The target was a type II toxin-antitoxin system RelE/ParE family toxin from Xanthomonadaceae.

Target sequence: MTLQLARRALELGELPAMGKRLERYRPADVRELLERPYRLIYRVTQTQVEILTVLHYRQLMPADLADLHD

Starting nanobody (VHH), numbered sequentially along the chain: EVQLVESGGGLVRAGGSLRLSCAASLRVSSNYSYTFGWFRQDPGKEREFVAAISWDDGYTSYPDSVKGRFTISKDNARNAVYLQMNNLKPEDTAVYYCAVFLLNGDTLTVYRYWGQGTQVTVSS

All structures and binding changes here were predicted by a computational model, and none was measured.

The first mutant changed the binder's D to K at position 57 in CDR2, along with L to I at position 103 and T to N at position 107 in CDR3. Predicted target engagement was greatly reduced relative to the starting design, which remained the reference. D57 had formed a salt bridge with target R7, L103 had rested on target A6, A9 and L10, and T107 had only grazed target I51. The mutant could not be placed reliably. A lysine facing an arginine may have been repulsive, but its effect was not separated from the others.

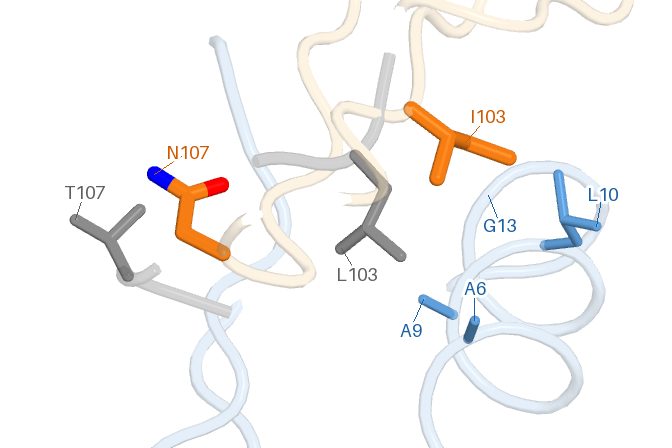
L to I at position 103 and T to N at position 107, with old side chains gray, new ones orange and target A6, A9, L10 and G13 blue. Dashes in these pictures mark polar contacts in a single prediction; only those that persist from model to model count as bonds in the text.

When L to Y at position 103, T to N at position 109 and R to Y at position 112 were introduced into CDR3, the modelled complex was much weaker. In the reference, T109 lay against target Q48, while R112 hydrogen-bonded to the backbone of target G13 and contacted P16, T47 and Q48. No dependable arrangement emerged for the mutant. The rigid rings may have fitted poorly where leucine and a flexible arginine had been.

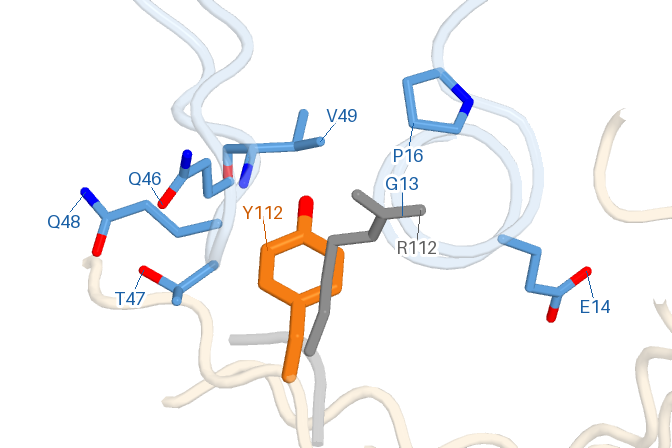
R to Y at position 112, overlaid on the reference pose near target G13, P16, T47 and Q48.

The mutant with A to Y at position 52, in CDR2, underperformed the reference in predicted binding. Alanine had scarcely reached target E14, whereas tyrosine packed against it and hydrogen-bonded to target E11. Binder T35 also gained contact with target L10 and a hydrogen bond to E14. These added contacts did not explain the loss, and the mutation was dropped.

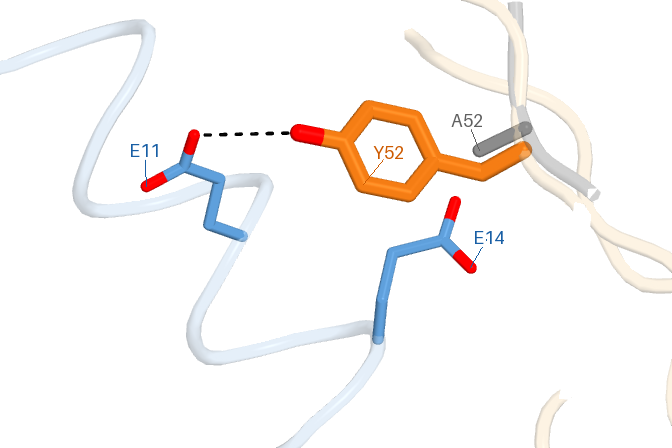
A to Y at position 52, beside target E11 and E14.

With S to F at position 33, L to Q at position 108 and T to V at position 109, computed engagement fell far below the reference. S33, in CDR1, had just brushed target L10. L108 had packed against target L5 and I51 and shared a backbone hydrogen bond with I51, next to the contact between binder T109 and target Q48. The mutant's position was uncertain, so a mismatch between polar glutamine and that hydrophobic patch was only one possible cause.

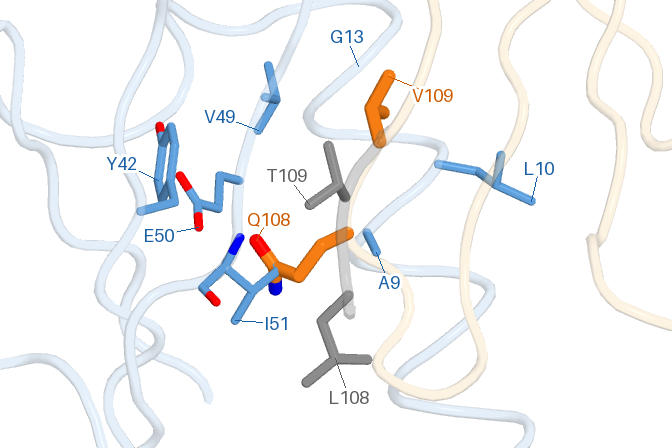
L to Q at position 108 and T to V at position 109, superimposed on the reference pose near target V49, E50 and I51.

Introducing F to M at position 101, L to I at position 103 and R to P at position 112 made the predicted complex much weaker. Binder F101 had covered target G13 and E14, with L103 farther along the same helix. R112 had made a main-chain hydrogen bond with target T47. Proline lacks an amide hydrogen and restricts the backbone, so it may have disturbed this pairing, although there was no reliable structure to check.

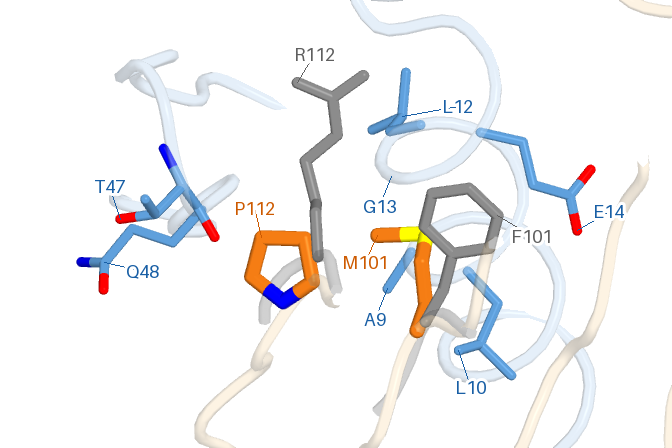
R to P at position 112 and F to M at position 101, laid onto the reference pose near target G13, E14, T47 and Q48.

A mutant combining L to V at position 108, T to V at position 109 and R to Y at position 112 fell far short of the reference in expected binding. The original residues had run along the target strand from T47 to I51, and the mutant had no well-defined placement. Shortening 108 and putting a ring at 112 could have loosened both ends of this stretch.

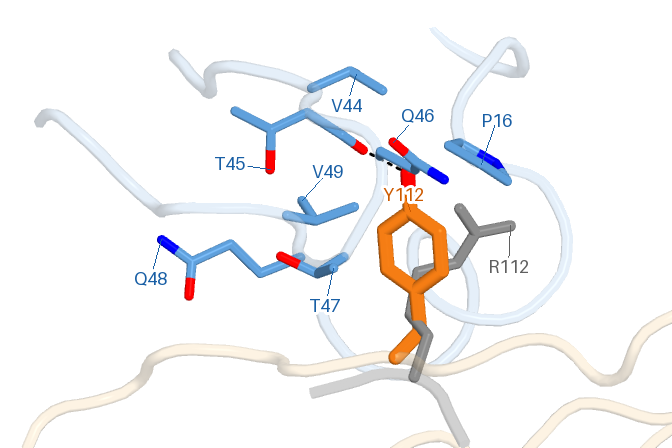
R to Y at position 112, with target P16 and V44 through V49.

For A to R at position 52, predicted target engagement improved relative to the reference. Where alanine had hardly touched target E14, arginine lay against it and formed a salt bridge. Binder L108 also picked up contact with target M1. Since tyrosine had reached E14 without benefit, the complementary charge probably mattered more than filling space. This mutant became the reference, and R52 was carried forward.

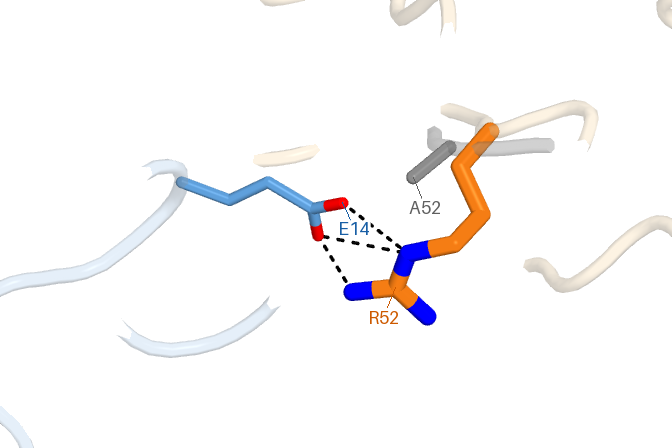
A to R at position 52, beside target E14.

When V to Y at position 110 was introduced, the computed complex was far weaker. This CDR3 valine had nestled against target A9, L10 and G13 while its backbone hydrogen-bonded to target V49, so it touched both helix and strand. The mutant yielded no trustworthy structure, but tyrosine was plausibly too large for that space.

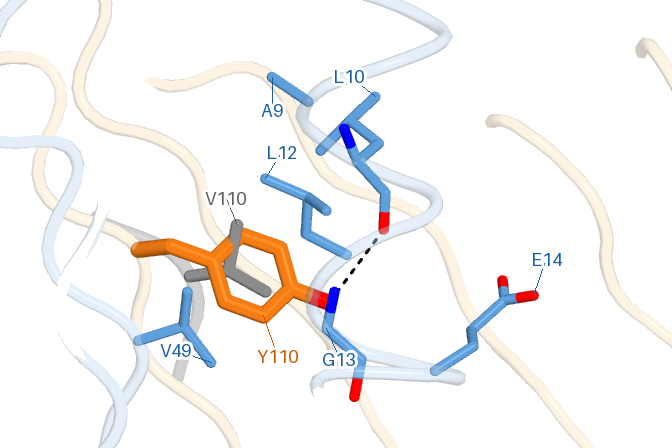
V to Y at position 110, among target A9, L10, G13 and V49.

The mutant carrying L to F at position 103, V to P at position 110 and R to Y at position 112 badly underperformed the reference in predicted binding. L103 had contacted target M1, A6, A9 and L10, while V110 and R112 had paired with the backbone of target V49 and T47, respectively. The new contacts could not be established. Proline may have interrupted the pairing, and the rings may have crowded the helix.

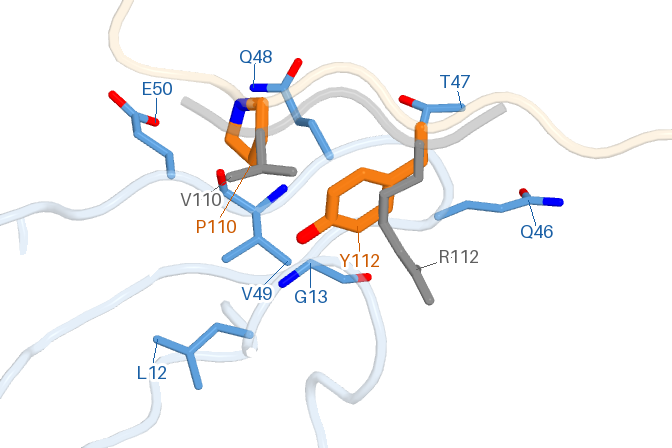
R to Y at position 112 and V to P at position 110, overlaid on the reference pose near target G13 and Q46 through E50.

After R to V at position 112 alone, modelled engagement was sharply reduced relative to the reference. Arginine had reached the backbone of target G13 while lying across P16, T47 and Q48. A short, branched valine has neither that reach nor a side-chain hydrogen-bond donor, which may be why no convincing complex emerged. A change at this position was thus enough for a large predicted loss.

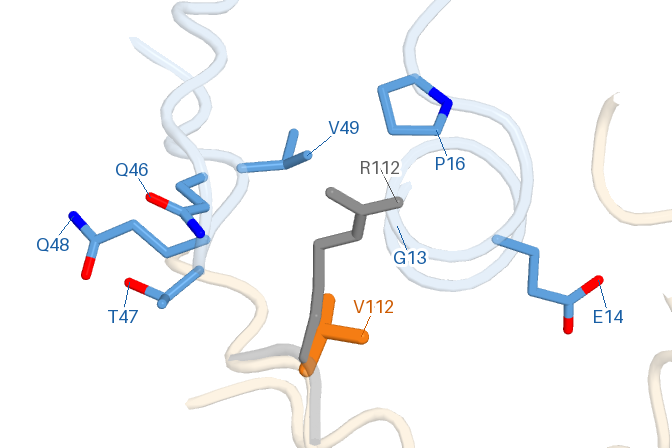
R to V at position 112, near target G13, P16, T47 and Q48.

Once R to L at position 52, L to V at position 108 and T to V at position 109 were introduced, the predicted complex was much weaker. Leucine could not reproduce the salt bridge to target E14, and valine at 108 had less reach toward target M1 and I51. Either could have contributed. With the mutant's placement unresolved, the effect of V109 beside target Q48 could not be read.

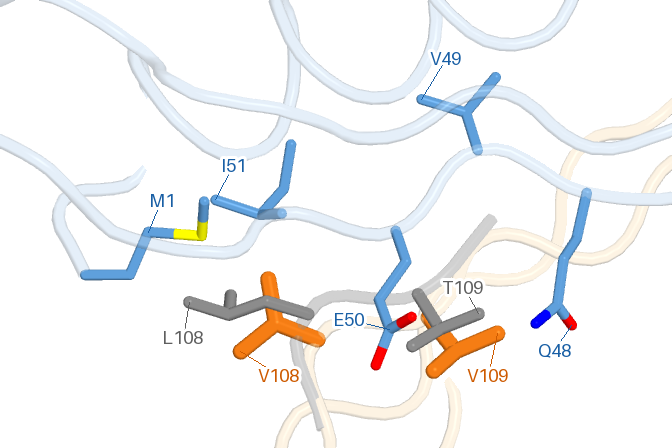
L to V at position 108 and T to V at position 109, with target M1 and Q48 through I51.

The mutant with only S to T at position 33 paralleled the reference in computed binding. Threonine kept the hydroxyl and added a methyl group, but like serine it only skimmed target L10. The reference stayed as it was.

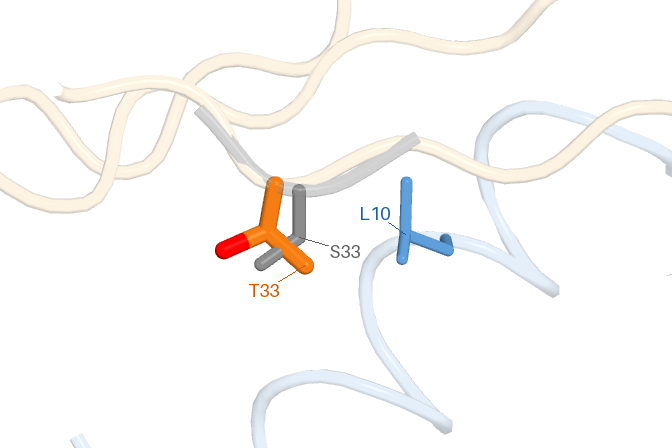
S to T at position 33, beside target L10.

With R to F at position 52, F to P at position 101 and L to V at position 108, expected engagement dropped far below the reference. R52 and F101 had both contacted target E14, and L108 had leaned on target M1 and I51. The mutant could not be positioned with confidence. Losing the charge, the aromatic cover on the helix and some hydrophobic reach could each have played a part.

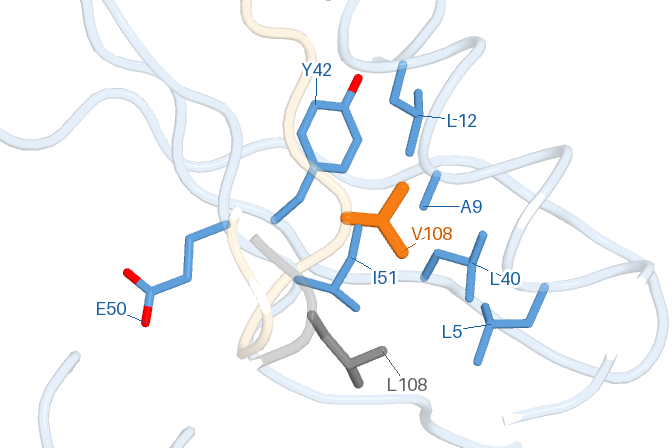
L to V at position 108, superimposed on the reference pose near target L5, A9, Y42 and I51.

When R to L at position 112 was introduced, the modelled complex was weaker. Leucine kept the backbone hydrogen bond with target T47 and still contacted G13, T47 and Q48. It lost the hydrogen bond to G13 and the contact with P16, and binder V110 no longer packed against G13. The penalty was smaller than with valine, suggesting that a longer aliphatic side chain replaced part of arginine's packing, though not its polar contact.

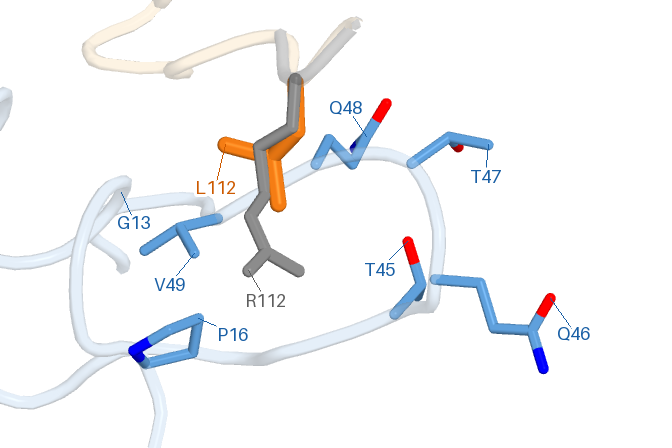
R to L at position 112, with target G13, P16 and T45 through V49.

The mutant combining S to T at position 33, L to V at position 102 and T to V at position 109 outperformed the reference in predicted binding. In CDR1, T33 and the unchanged T35 now packed against target L10, which CDR3 position 102 only grazed before and after. V109 kept the contact with target Q48 and added E50. Valine favors an extended backbone and may have suited this strand pairing, in which case the earlier V109 mutants presumably suffered from their other mutations. No single mutation could be credited, and all three were carried into the new reference.

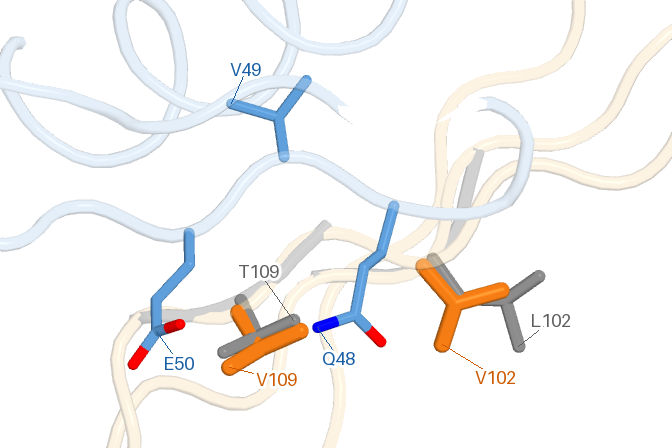
T to V at position 109 and L to V at position 102, with target Q48, V49 and E50.

For T to M at position 35, computed target engagement was reduced relative to the reference. Methionine contacted target L10 as threonine had, but binder V110 lost its contact with target G13. The longer CDR1 side chain may have shifted how the helix sat against CDR3, and T35 was kept.

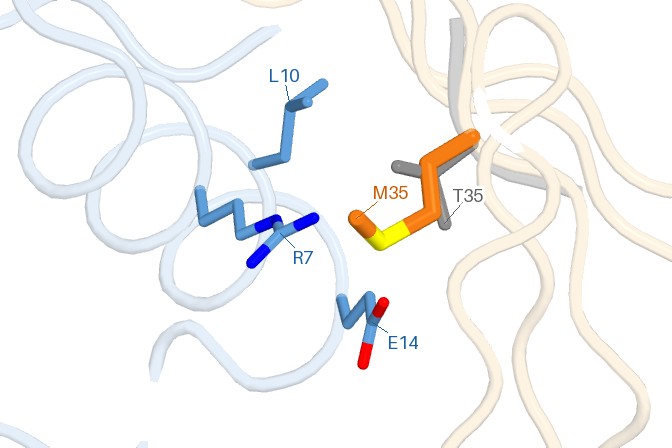
T to M at position 35, near target R7, L10 and E14.

When T to S at position 33 restored the starting residue, the predicted complex was about as tight as the reference. Packing against target L10 faded to a light touch at little apparent cost. This suggested that the earlier gain came from V102, V109 or both. The reference kept T33.

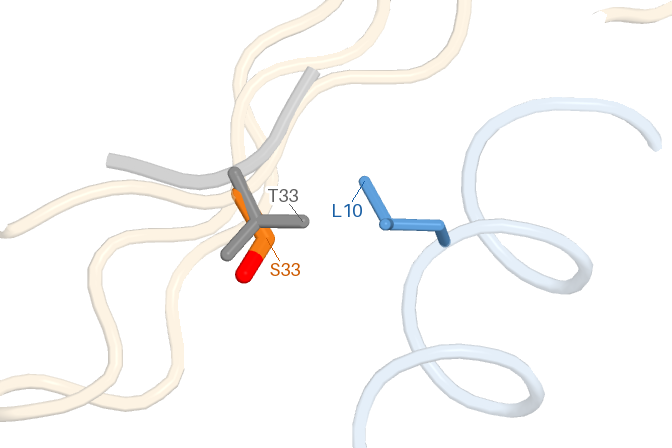
T to S at position 33, beside target L10.

The best design overall carried S to T at position 33, A to R at position 52, L to V at position 102 and T to V at position 109. Its predicted binding was far better than the starting design's, with moderate confidence in the modelled interface.

Final sequence: EVQLVESGGGLVRAGGSLRLSCAASLRVSSNYTYTFGWFRQDPGKEREFVARISWDDGYTSYPDSVKGRFTISKDNARNAVYLQMNNLKPEDTAVYYCAVFVLNGDTLVVYRYWGQGTQVTVSS

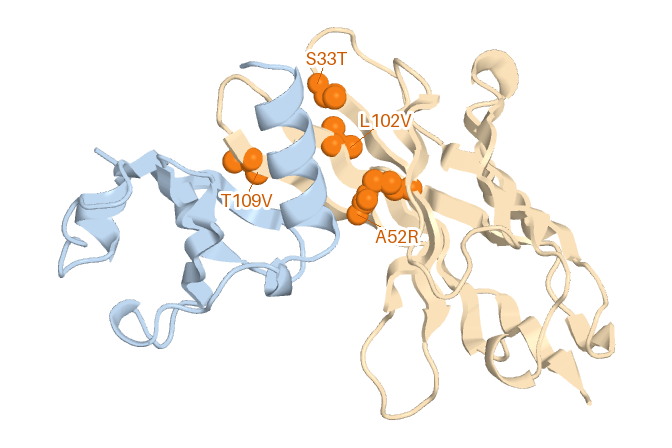
The final complex, with the target pale blue, the binder pale orange and side chains that differ from the start as orange spheres.

For this target, the predictions favored a CDR3 that paired its backbone at 108, 110 and 112 with target I51, V49 and T47. The clearest side-chain preferences were a compact hydrophobic residue at 110, a long hydrogen-bonding arginine at 112 and a positive charge at 52 facing target E14. Threonine was preferred to methionine at 35, while either serine or threonine served at 33. Hydrophobic F101 and L103 on the helix, L108 and V109 on the strand, and acidic D57 opposite target R7 also lined the interface, although these positions were changed only in combinations. The predictions argued against tyrosine at 52 or 110, against valine or leucine at 112 and, less directly, against proline in the paired stretch of CDR3.